Client: What is the starting design, and how does it sit? The target is a Lar family restriction alleviation protein from Serratia.

Target sequence: MANSELKPCPFCGGKSTPPENVALYYNPQVWETRCKKCQLIMRGKTKKSLIEAWNRRTSDNEAHHEE

Starting antibody Fv: VH: QVQLVQSGAEVKKPGSSVKVSCKASGGTLSLLAISWVRQAPGQGLEWMGWIFHAFWVTNYAQKFQGRVIITADESSNTAYMELNSLKSEDTAVYYCAKIRVRLDEKGNRYLFDGMDIWGQGTMVTVSS VL: DIVLTQTPLSLPVSLGDQASISCRSSQSLVDDDGDTYLHWYLQKPGQSPKLLIYKASNRYSGVPDRFSGSGSGTDFTLKISRVEAEDLGVYFCSQNLIYFKFTFGAGTKLELK

Backbone model:
């Protein structure tokens, strides 16, 4: 069951493509997902790190603060 | 506070590539969203793409999709924009800029509130 | 495609004049939460652009209060209550609501008569 691994897109709330290894000649471990609605692409070095980054909302760990 | 310093001017031939650097100081690049914008001589501003490196997320303008690669290197605190298959109409000043990023009220979505800190610009001239 | 149409393209002024610059969007720039994603920048001669106003009406840090932004939906205005020499340059409006991609208006050059 390939559901629920990825939350809705952190930018538009749309659905995403399944995580996929898109290994390039110079980087054999590049994982990628793309929002089908807004076309944003997120990449990670591993499937796990990609899923964690996509699902993270920075308020808990790292946040950009207003000036 | 945050400052962005770009690499120097470049002269390129058609068909070649250019890679412009944007070094951040006063902040950690991996926590920033960095945008690239160009301006041809006497023309307006044209957005090329942005990277939100903490999440390995990129977004490119459709016009540049397939020709532009935006990356970041945490160890040097530097973002890069590479433009391939250069043509004379790619002659422009290329800027990097930091995007203001916040979360929506529910903490579910990132929101961008413009570009507040700009690099000094890098002139790229493409001539035969 | 989101098109931002700025008028006028050139605005000759005398120092001390009030100036008004318009930006019209081909689509509404208001999100589901009621926030408006229209921003204003000033590019002085030989310089990088600088953020003046974000989200239609909010002055960026350090921007003098003679600058004000207004508007909603598709029609937006930047006003300068008393033009000073440091205000001369090209003003750009910009949006980033649609597909989280930025677009810019063509610019309005504020210049001395």
């Amino acid at each position: 069951m390939a559901n629920s691994e990825l939350k809705p897109c952190p930018f538009c709330g749309g659905k995403s493509t399944p995580p996929e290894n898109v290994a390039l000649y110079y980087n054999p471990q590049v994982w990628e997902t793309r929002c089908k609605k807004c076309q944003l692409i997120m990449r990670g070095k591993t499937k796990k790190s990609l899923i964690e980054a996509w699902n993270r909302r920075t308020s808990d760990n790292e946040a950009h603060h207003e000036e | 506070q945050v400052q962005l310093v770009q690499s120097g001017a470049e002269v390129k031939k058609p068909g070649s590539s250019v890679k412009v650097s944007c070094k951040a100081s006063g902040g950690t690049l991996s926590l920033l969203a960095i945008s690239w914008v160009r301006q041809a001589p006497g023309q307006g501003l044209e957005w090329m793409g942005w990277i939100f490196h903490a999440f390995w997320v990129t977004n490119y303008a459709q016009k540049f999709q397939g020709r532009v690669i935006i990356t970041a290197d945490e160890s040097s605190n530097t973002a890069y924009m590479e433009l391939n298959s250069l043509k004379s109409e790619d002659t422009a000043v290329y800027y990097c800029a930091k995007i203001r990023v916040r979360l929506d009220e529910k903490g579910n979505r990132y929101l961008f509130d413009g570009m507040d800190i700009w690099g000094q610009g890098t002139m790229v001239t493409v001539s035969s | 495609d989101i098109v931002l149409t700025q008028t006028p393209l050139s605005l000759p002024v005398s120092l001390g004049d009030q100036a008004s610059i318009s930006c019209r969007s081909s689509q509404s720039l208001v999100d589901d939460d009621g926030d408006t994603y229209l921003h204003w920048y000033l590019q002085k001669p030989g310089q990088s652009p600088k953020l003046l106003i974000y989200k239609a009406s909010n002055r960026y840090s350090g921007v003098p209060d003679r600058f004000s932004g207004s508007g909603s939906g598709t029609d937006f205005t930047l006003k300068i209550s008393r033009v000073e020499a440091e205000d001369l340059g090209v003003y750009f409006c910009s949006q980033n609501l649609i597909y989280f991609k930025f677009t810019f208006g063509a610019g309005t050059k504020l210049e001395l008569k």

Consultant: All structures and changes in binding here are computed, with nothing measured. Numbering runs sequentially along each chain; antibody residues carry VH or VL, and unlabelled ones are the target's.

VH Trp50, Phe52, Val57, Arg109, Tyr110 and Phe112 join VL Phe100 around the target's loop residue Phe11. VH Tyr110 also hydrogen-bonds to the backbone of Pro10, Arg56 and Thr58. CDR-H2 lies against the strand containing Leu40, Met42 and Arg43, while VL Tyr99 rests on Cys38.

Client: What does VH Phe52Tyr + VH Arg109Asn + VL Phe100Gln do?

Consultant: It is predicted to be harmful, so we keep the starting design. All three original residues touch Phe11, and VH Arg109 also lies along Pro10 and Cys12. Shorter or more polar replacements may cover that loop poorly, but the variant has no reliable pose, and no single mutation can be blamed.

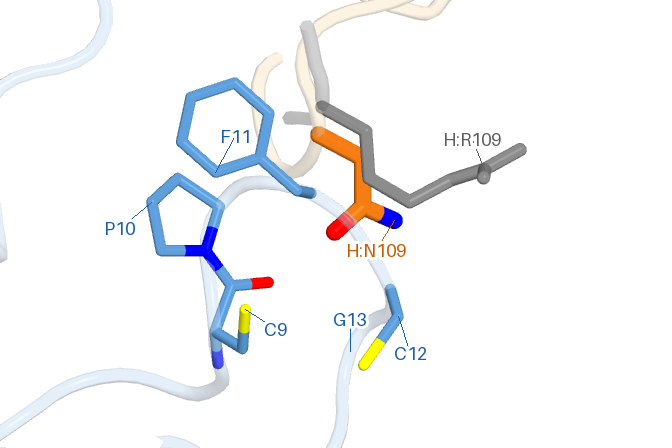
VH Arg109Asn beside target residues Cys9 to Gly13, with the old side chain gray, the new one orange and the target's residues blue. These views use one predicted model apiece and draw its polar contacts as dashes; a bond that most other predictions lack is treated as absent in the text.

Client: And VH Leu31Arg + VH Leu32Tyr + VH Phe52Val?

Consultant: This is predicted to be harmless, with no real gain, and is not kept. Neither CDR-H1 leucine has a steady contact, whereas VH Arg31 forms a salt bridge with Glu66 and VH Tyr32 grazes Ala63 and His64. The smaller VH Val52 loses Phe11, so gains and losses may cancel.

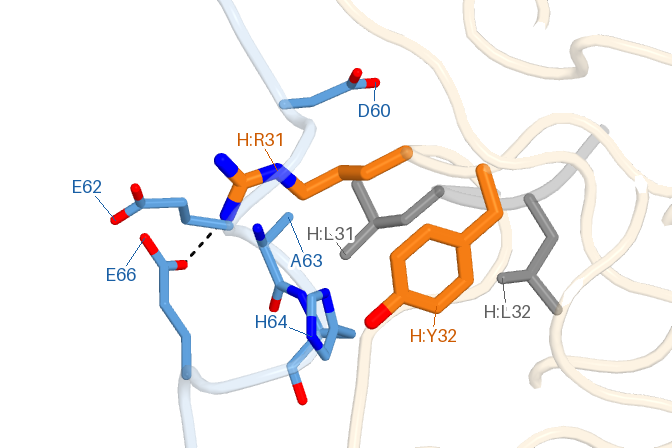
VH Leu31Arg + VH Leu32Tyr with target Asp60, Glu62, Ala63, His64 and Glu66.

Client: What about VL Lys101Arg?

Consultant: Predicted binding is essentially unchanged, so lysine stays. One positive side chain replaces another in CDR-L3, and neither engages the target steadily.

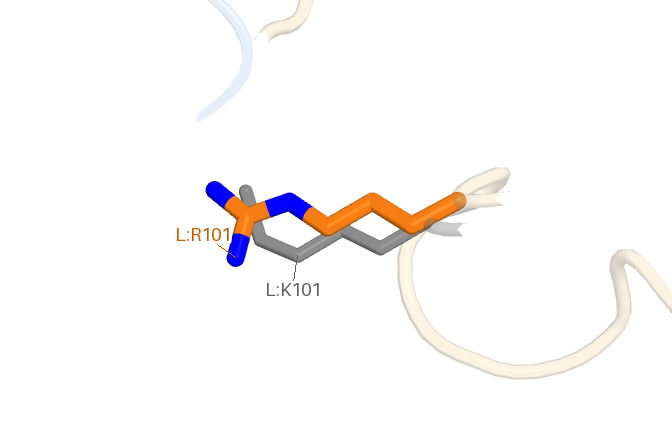
VL Lys101Arg, with no target residue near enough to draw.

Client: How does VL Tyr60Arg fare?

Consultant: It is predicted to be harmless but no improvement, and is set aside. This CDR-L2 position has no lasting contact with either side chain. Elsewhere, VH Asp116 nears the like-charged Asp60 and VH Asn59 leaves Leu40, with little apparent net effect.

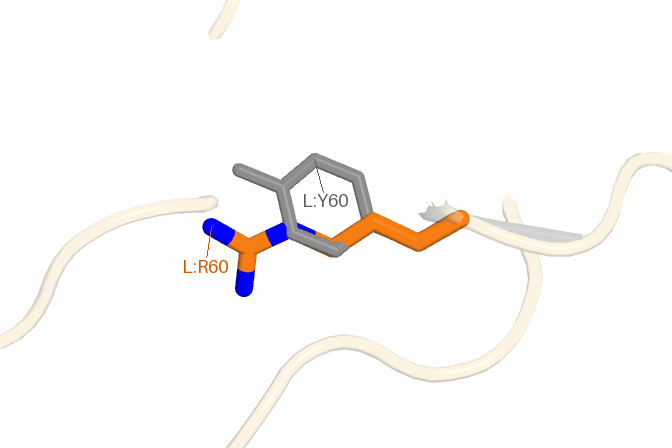
VL Tyr60Arg, with the old binder laid onto the new pose and no target residue close enough to show.

Client: What happens with VH Leu103Phe + VL Phe100Glu?

Consultant: The pair is predicted to be harmful and is dropped. Beforehand, VH Leu103 touches Ser59 and VL Phe100 lies against Phe11 and Cys12; afterwards there is no dependable pose. A carboxylate seems ill suited to that nonpolar patch, though the added bulk at VH 103 could also matter.

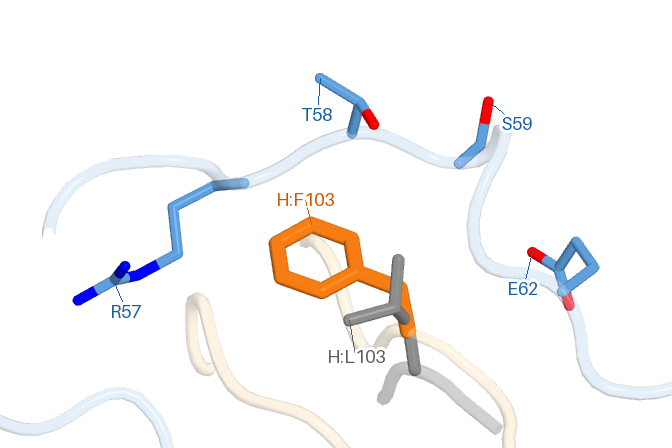
VH Leu103Phe near target Arg57, Thr58, Ser59 and Glu62.

Client: And VH Leu31Asn + VH Phe52Tyr + VH Asn108Asp?

Consultant: These are predicted to be helpful, and the variant becomes the working design. VH Asn31 now brushes Asp60, VH Tyr52 keeps the ring against Phe11, and VH Asp108 retains the backbone hydrogen bond to Arg57. A negative charge near that arginine may help, but the contacts change too little to explain the gain.

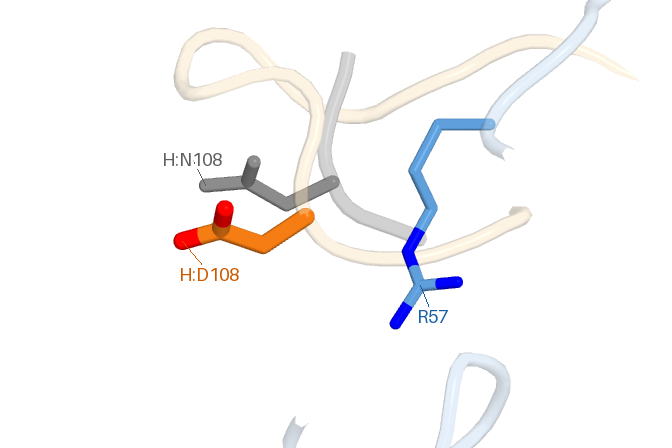
VH Asn108Asp beside target Arg57.

Client: What of VH Thr28Val + VH Val57Ile + VH Tyr110Trp?

Consultant: The combination is predicted to be harmful, so the working design stands. VH Thr28 has no steady contact, VH Val57 sits on Met42, and VH Tyr110 bonds to the backbone of Arg56 and Thr58. Tryptophan lacks tyrosine's hydroxyl, and both it and isoleucine add bulk. Either might spoil the fit, but the new pose is too uncertain to tell.

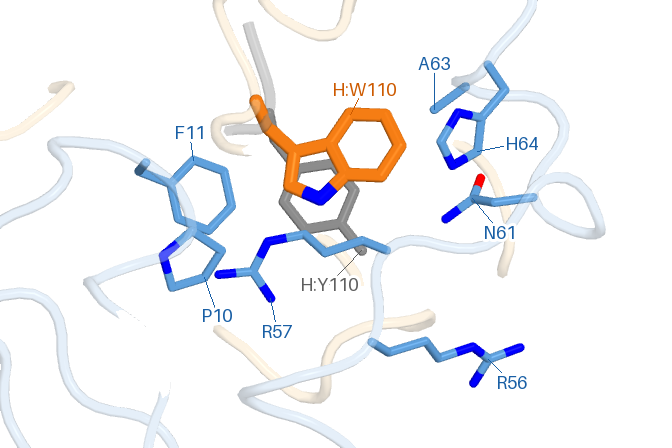
VH Tyr110Trp among target residues including Pro10, Phe11, Arg56 and Arg57.

Client: How about VH Ala54Leu + VH Arg109Asp?

Consultant: That is predicted to be very harmful, and we discard it. VH Ala54 has no regular target partner, while VH Arg109 stretches along Pro10, Phe11 and Cys12. Aspartate is much shorter and oppositely charged, which plausibly undoes that fit. Without a trustworthy pose or separate variants, the leucine's share is unknown.

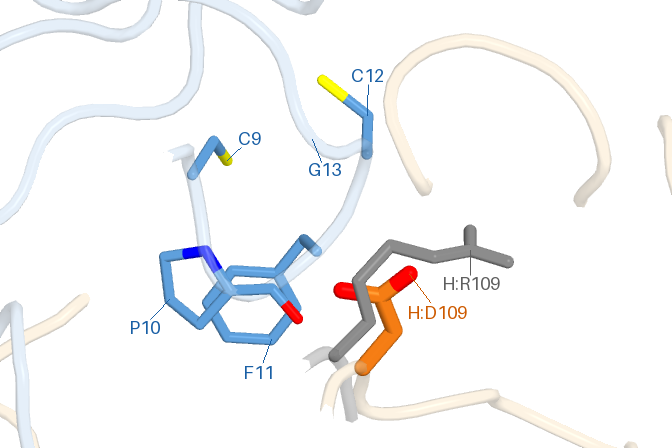
VH Arg109Asp beside the target loop from Cys9 to Gly13.

Client: What does VH Tyr110Arg do alone?

Consultant: It is predicted to be helpful and enters the working design. Arginine keeps the main-chain bond with Pro10 and the contact with Phe11. It trades tyrosine's bonds to Arg56 and Thr58 for one to the backbone of Arg57 and a salt bridge with Asp60, which may outweigh having Arg57's positive charge nearby. The pose also shifts, bringing VH Phe55 from Ala53 onto Pro10 and Phe11, so the benefit need not be purely local.

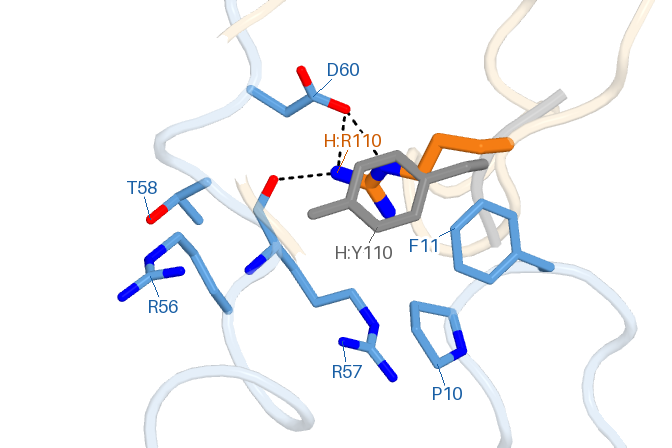
VH Tyr110Arg with target Pro10, Phe11, Arg56, Arg57, Thr58 and Asp60.

Client: And VH Thr58Asp + VH Asp108Leu + VH Arg110Tyr?

Consultant: Together they are predicted to be helpful, and all three carry forward. VH Thr58 only skims Ile41, whereas aspartate forms a salt bridge with Arg43. VH Leu108 keeps the bond to Arg57, as asparagine and aspartate do, consistent with a main-chain interaction. The restored VH Tyr110 gives up Asp60 but regains the backbone of Arg56 and Thr58. The new salt bridge is a plausible contributor, though this variant doesn't isolate it.

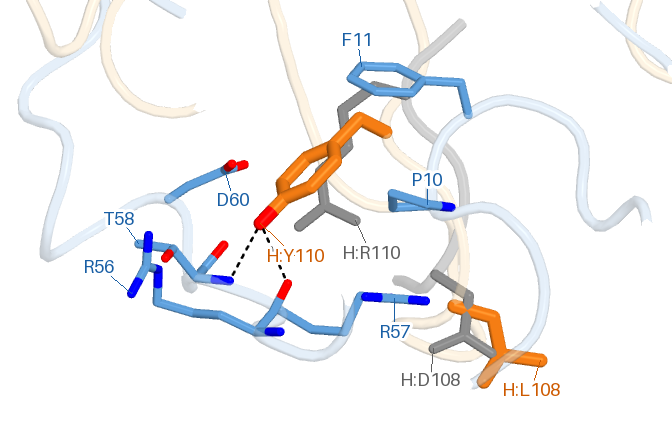
VH Arg110Tyr + VH Asp108Leu with target Pro10, Phe11, Arg56, Arg57, Thr58 and Asp60.

Client: What comes of VH Trp56Tyr + VH Asp58Ser?

Consultant: The prediction is strongly harmful, so neither is adopted. VH Trp56 covers Val30, Arg43 and Gly44 and pairs its backbone with that of Arg43; tyrosine merely grazes Met42. Serine cannot keep the Arg43 salt bridge and only brushes Leu40. The pose moves, probably because both holds on this strand go at once.

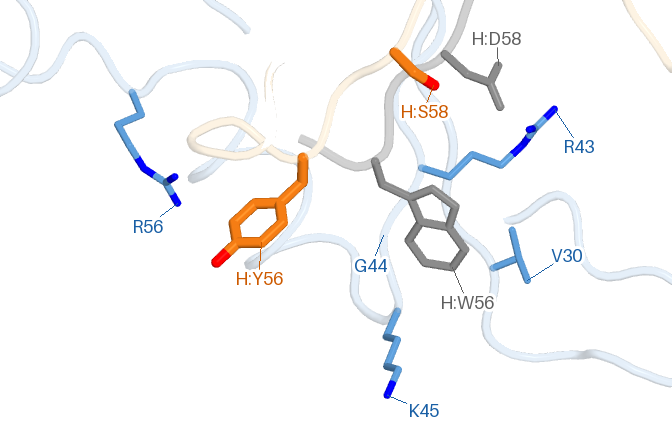
VH Trp56Tyr + VH Asp58Ser near target Val30, Arg43, Gly44, Lys45 and Arg56.

Client: What about VL Lys101Arg on the present working design?

Consultant: Here too it is predicted to be harmless, without benefit, and is left out. Neither side chain settles against the target.

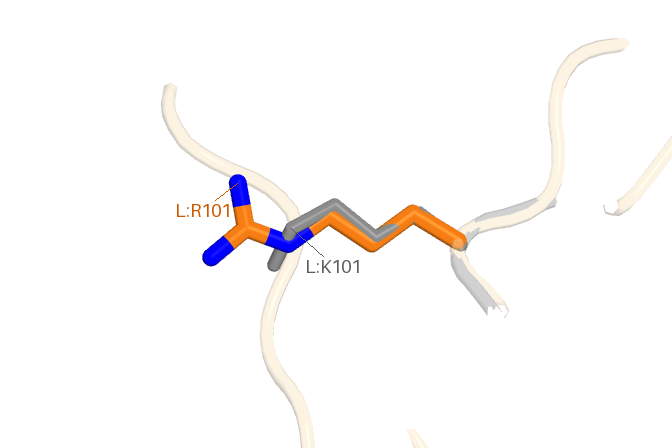
VL Lys101Arg, with no target residue within drawing distance.

Client: And VH Arg109Asn by itself?

Consultant: This single mutation is predicted to be severely harmful, so arginine stays. It hydrogen-bonds to the backbone of Phe11 and lies along Phe11, Cys12 and Gly13, a loop asparagine hardly reaches. The backbone bond from VH Trp56 to Arg43 also disappears, as do the salt bridges from VH Asp58 to Arg43 and VL Asp32 to Lys37. I infer that the long side chain steadies the wider interface, which fits the earlier asparagine and aspartate variants.

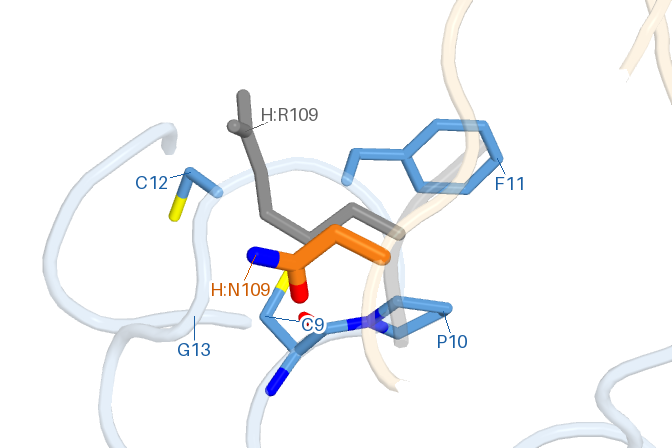
VH Arg109Asn alongside target Cys9, Pro10, Phe11, Cys12 and Gly13.

Client: How does VH Arg102Asn + VH Tyr110Ser + VL Tyr99Lys turn out?

Consultant: It is predicted to be very harmful and is not retained. VH 102 goes from no steady contact to grazing Ser59. VH Ser110 keeps the main-chain bond with Pro10 but loses tyrosine's packing and other hydrogen bonds. VL Lys99 leaves Cys38 and Gln39 and scarcely meets Phe11. The pose shifts, gaining bonds to Asp60 while losing those to Arg43. Removing two rings may be the cost, though their effects can't be separated.

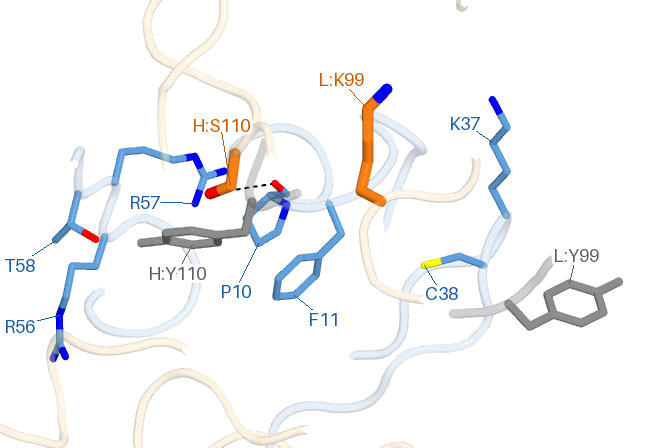
VH Tyr110Ser + VL Tyr99Lys with target residues including Pro10, Phe11, Cys38, Arg56 and Thr58.

Client: And VL Leu97Gly + VL Tyr99His?

Consultant: This pair is predicted to be helpful and joins the working design. VL 97 has no steady contact before or after, and histidine keeps a ring on Cys38 while letting go of Gln39. Glycine might let CDR-L3 settle differently, but the contacts don't account for the improvement.

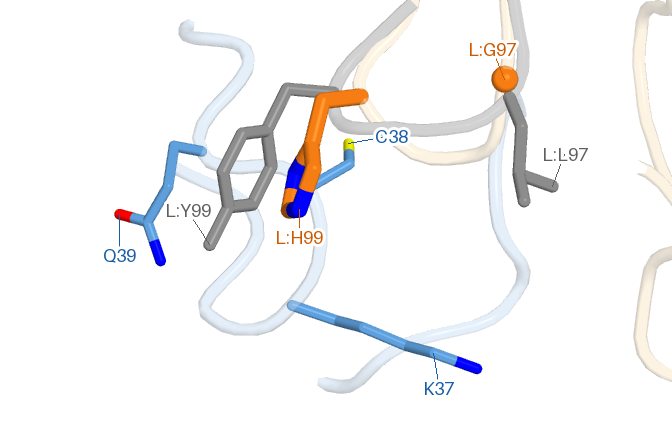
VL Tyr99His + VL Leu97Gly near target Lys37, Cys38 and Gln39.

Client: Where does that leave the design?

Consultant: That variant is the best overall, predicted to bind far better than the start, with moderate confidence in its interface. It carries VH Leu31Asn + VH Phe52Tyr + VH Thr58Asp + VH Asn108Leu + VL Leu97Gly + VL Tyr99His.

Final sequences: VH: QVQLVQSGAEVKKPGSSVKVSCKASGGTLSNLAISWVRQAPGQGLEWMGWIYHAFWVDNYAQKFQGRVIITADESSNTAYMELNSLKSEDTAVYYCAKIRVRLDEKGLRYLFDGMDIWGQGTMVTVSS VL: DIVLTQTPLSLPVSLGDQASISCRSSQSLVDDDGDTYLHWYLQKPGQSPKLLIYKASNRYSGVPDRFSGSGSGTDFTLKISRVEAEDLGVYFCSQNGIHFKFTFGAGTKLELK

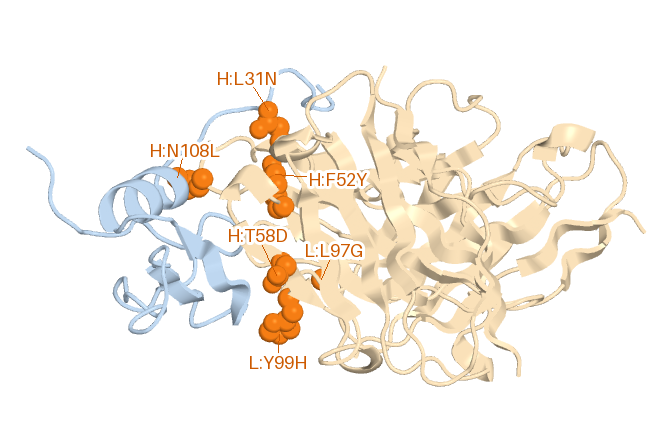
The whole final complex, with the target pale blue, the binder pale orange and side chains that differ from the start as orange spheres.

Client: So what does this target want from a binder?

Consultant: The predictions favor enclosing Phe11 with aromatic side chains, here VH Tyr52, VH Phe112 and VL Phe100, and laying VH Arg109 along its loop. That arginine has the clearest individual support. VH 110 suits tyrosine or arginine, both able to touch Phe11 and hydrogen-bond to the backbone around Arg57.

On the strand, they favor VH Trp56 and an acidic VH 58 against Arg43, with VH Trp50, Phe55 and Val57 covering Leu40 and Met42. A ring at VL 99 suits Cys38, and VL Asp32 pairs with Lys37.

Avoid shortening VH 109 or stripping the contacts with Arg43. Polar replacements at VL 100, serine or tryptophan at VH 110 and lysine at VL 99 also look unfavorable, though they appear only alongside other mutations. Arginine at VL 60 or VL 101, away from the target, brings no predicted gain.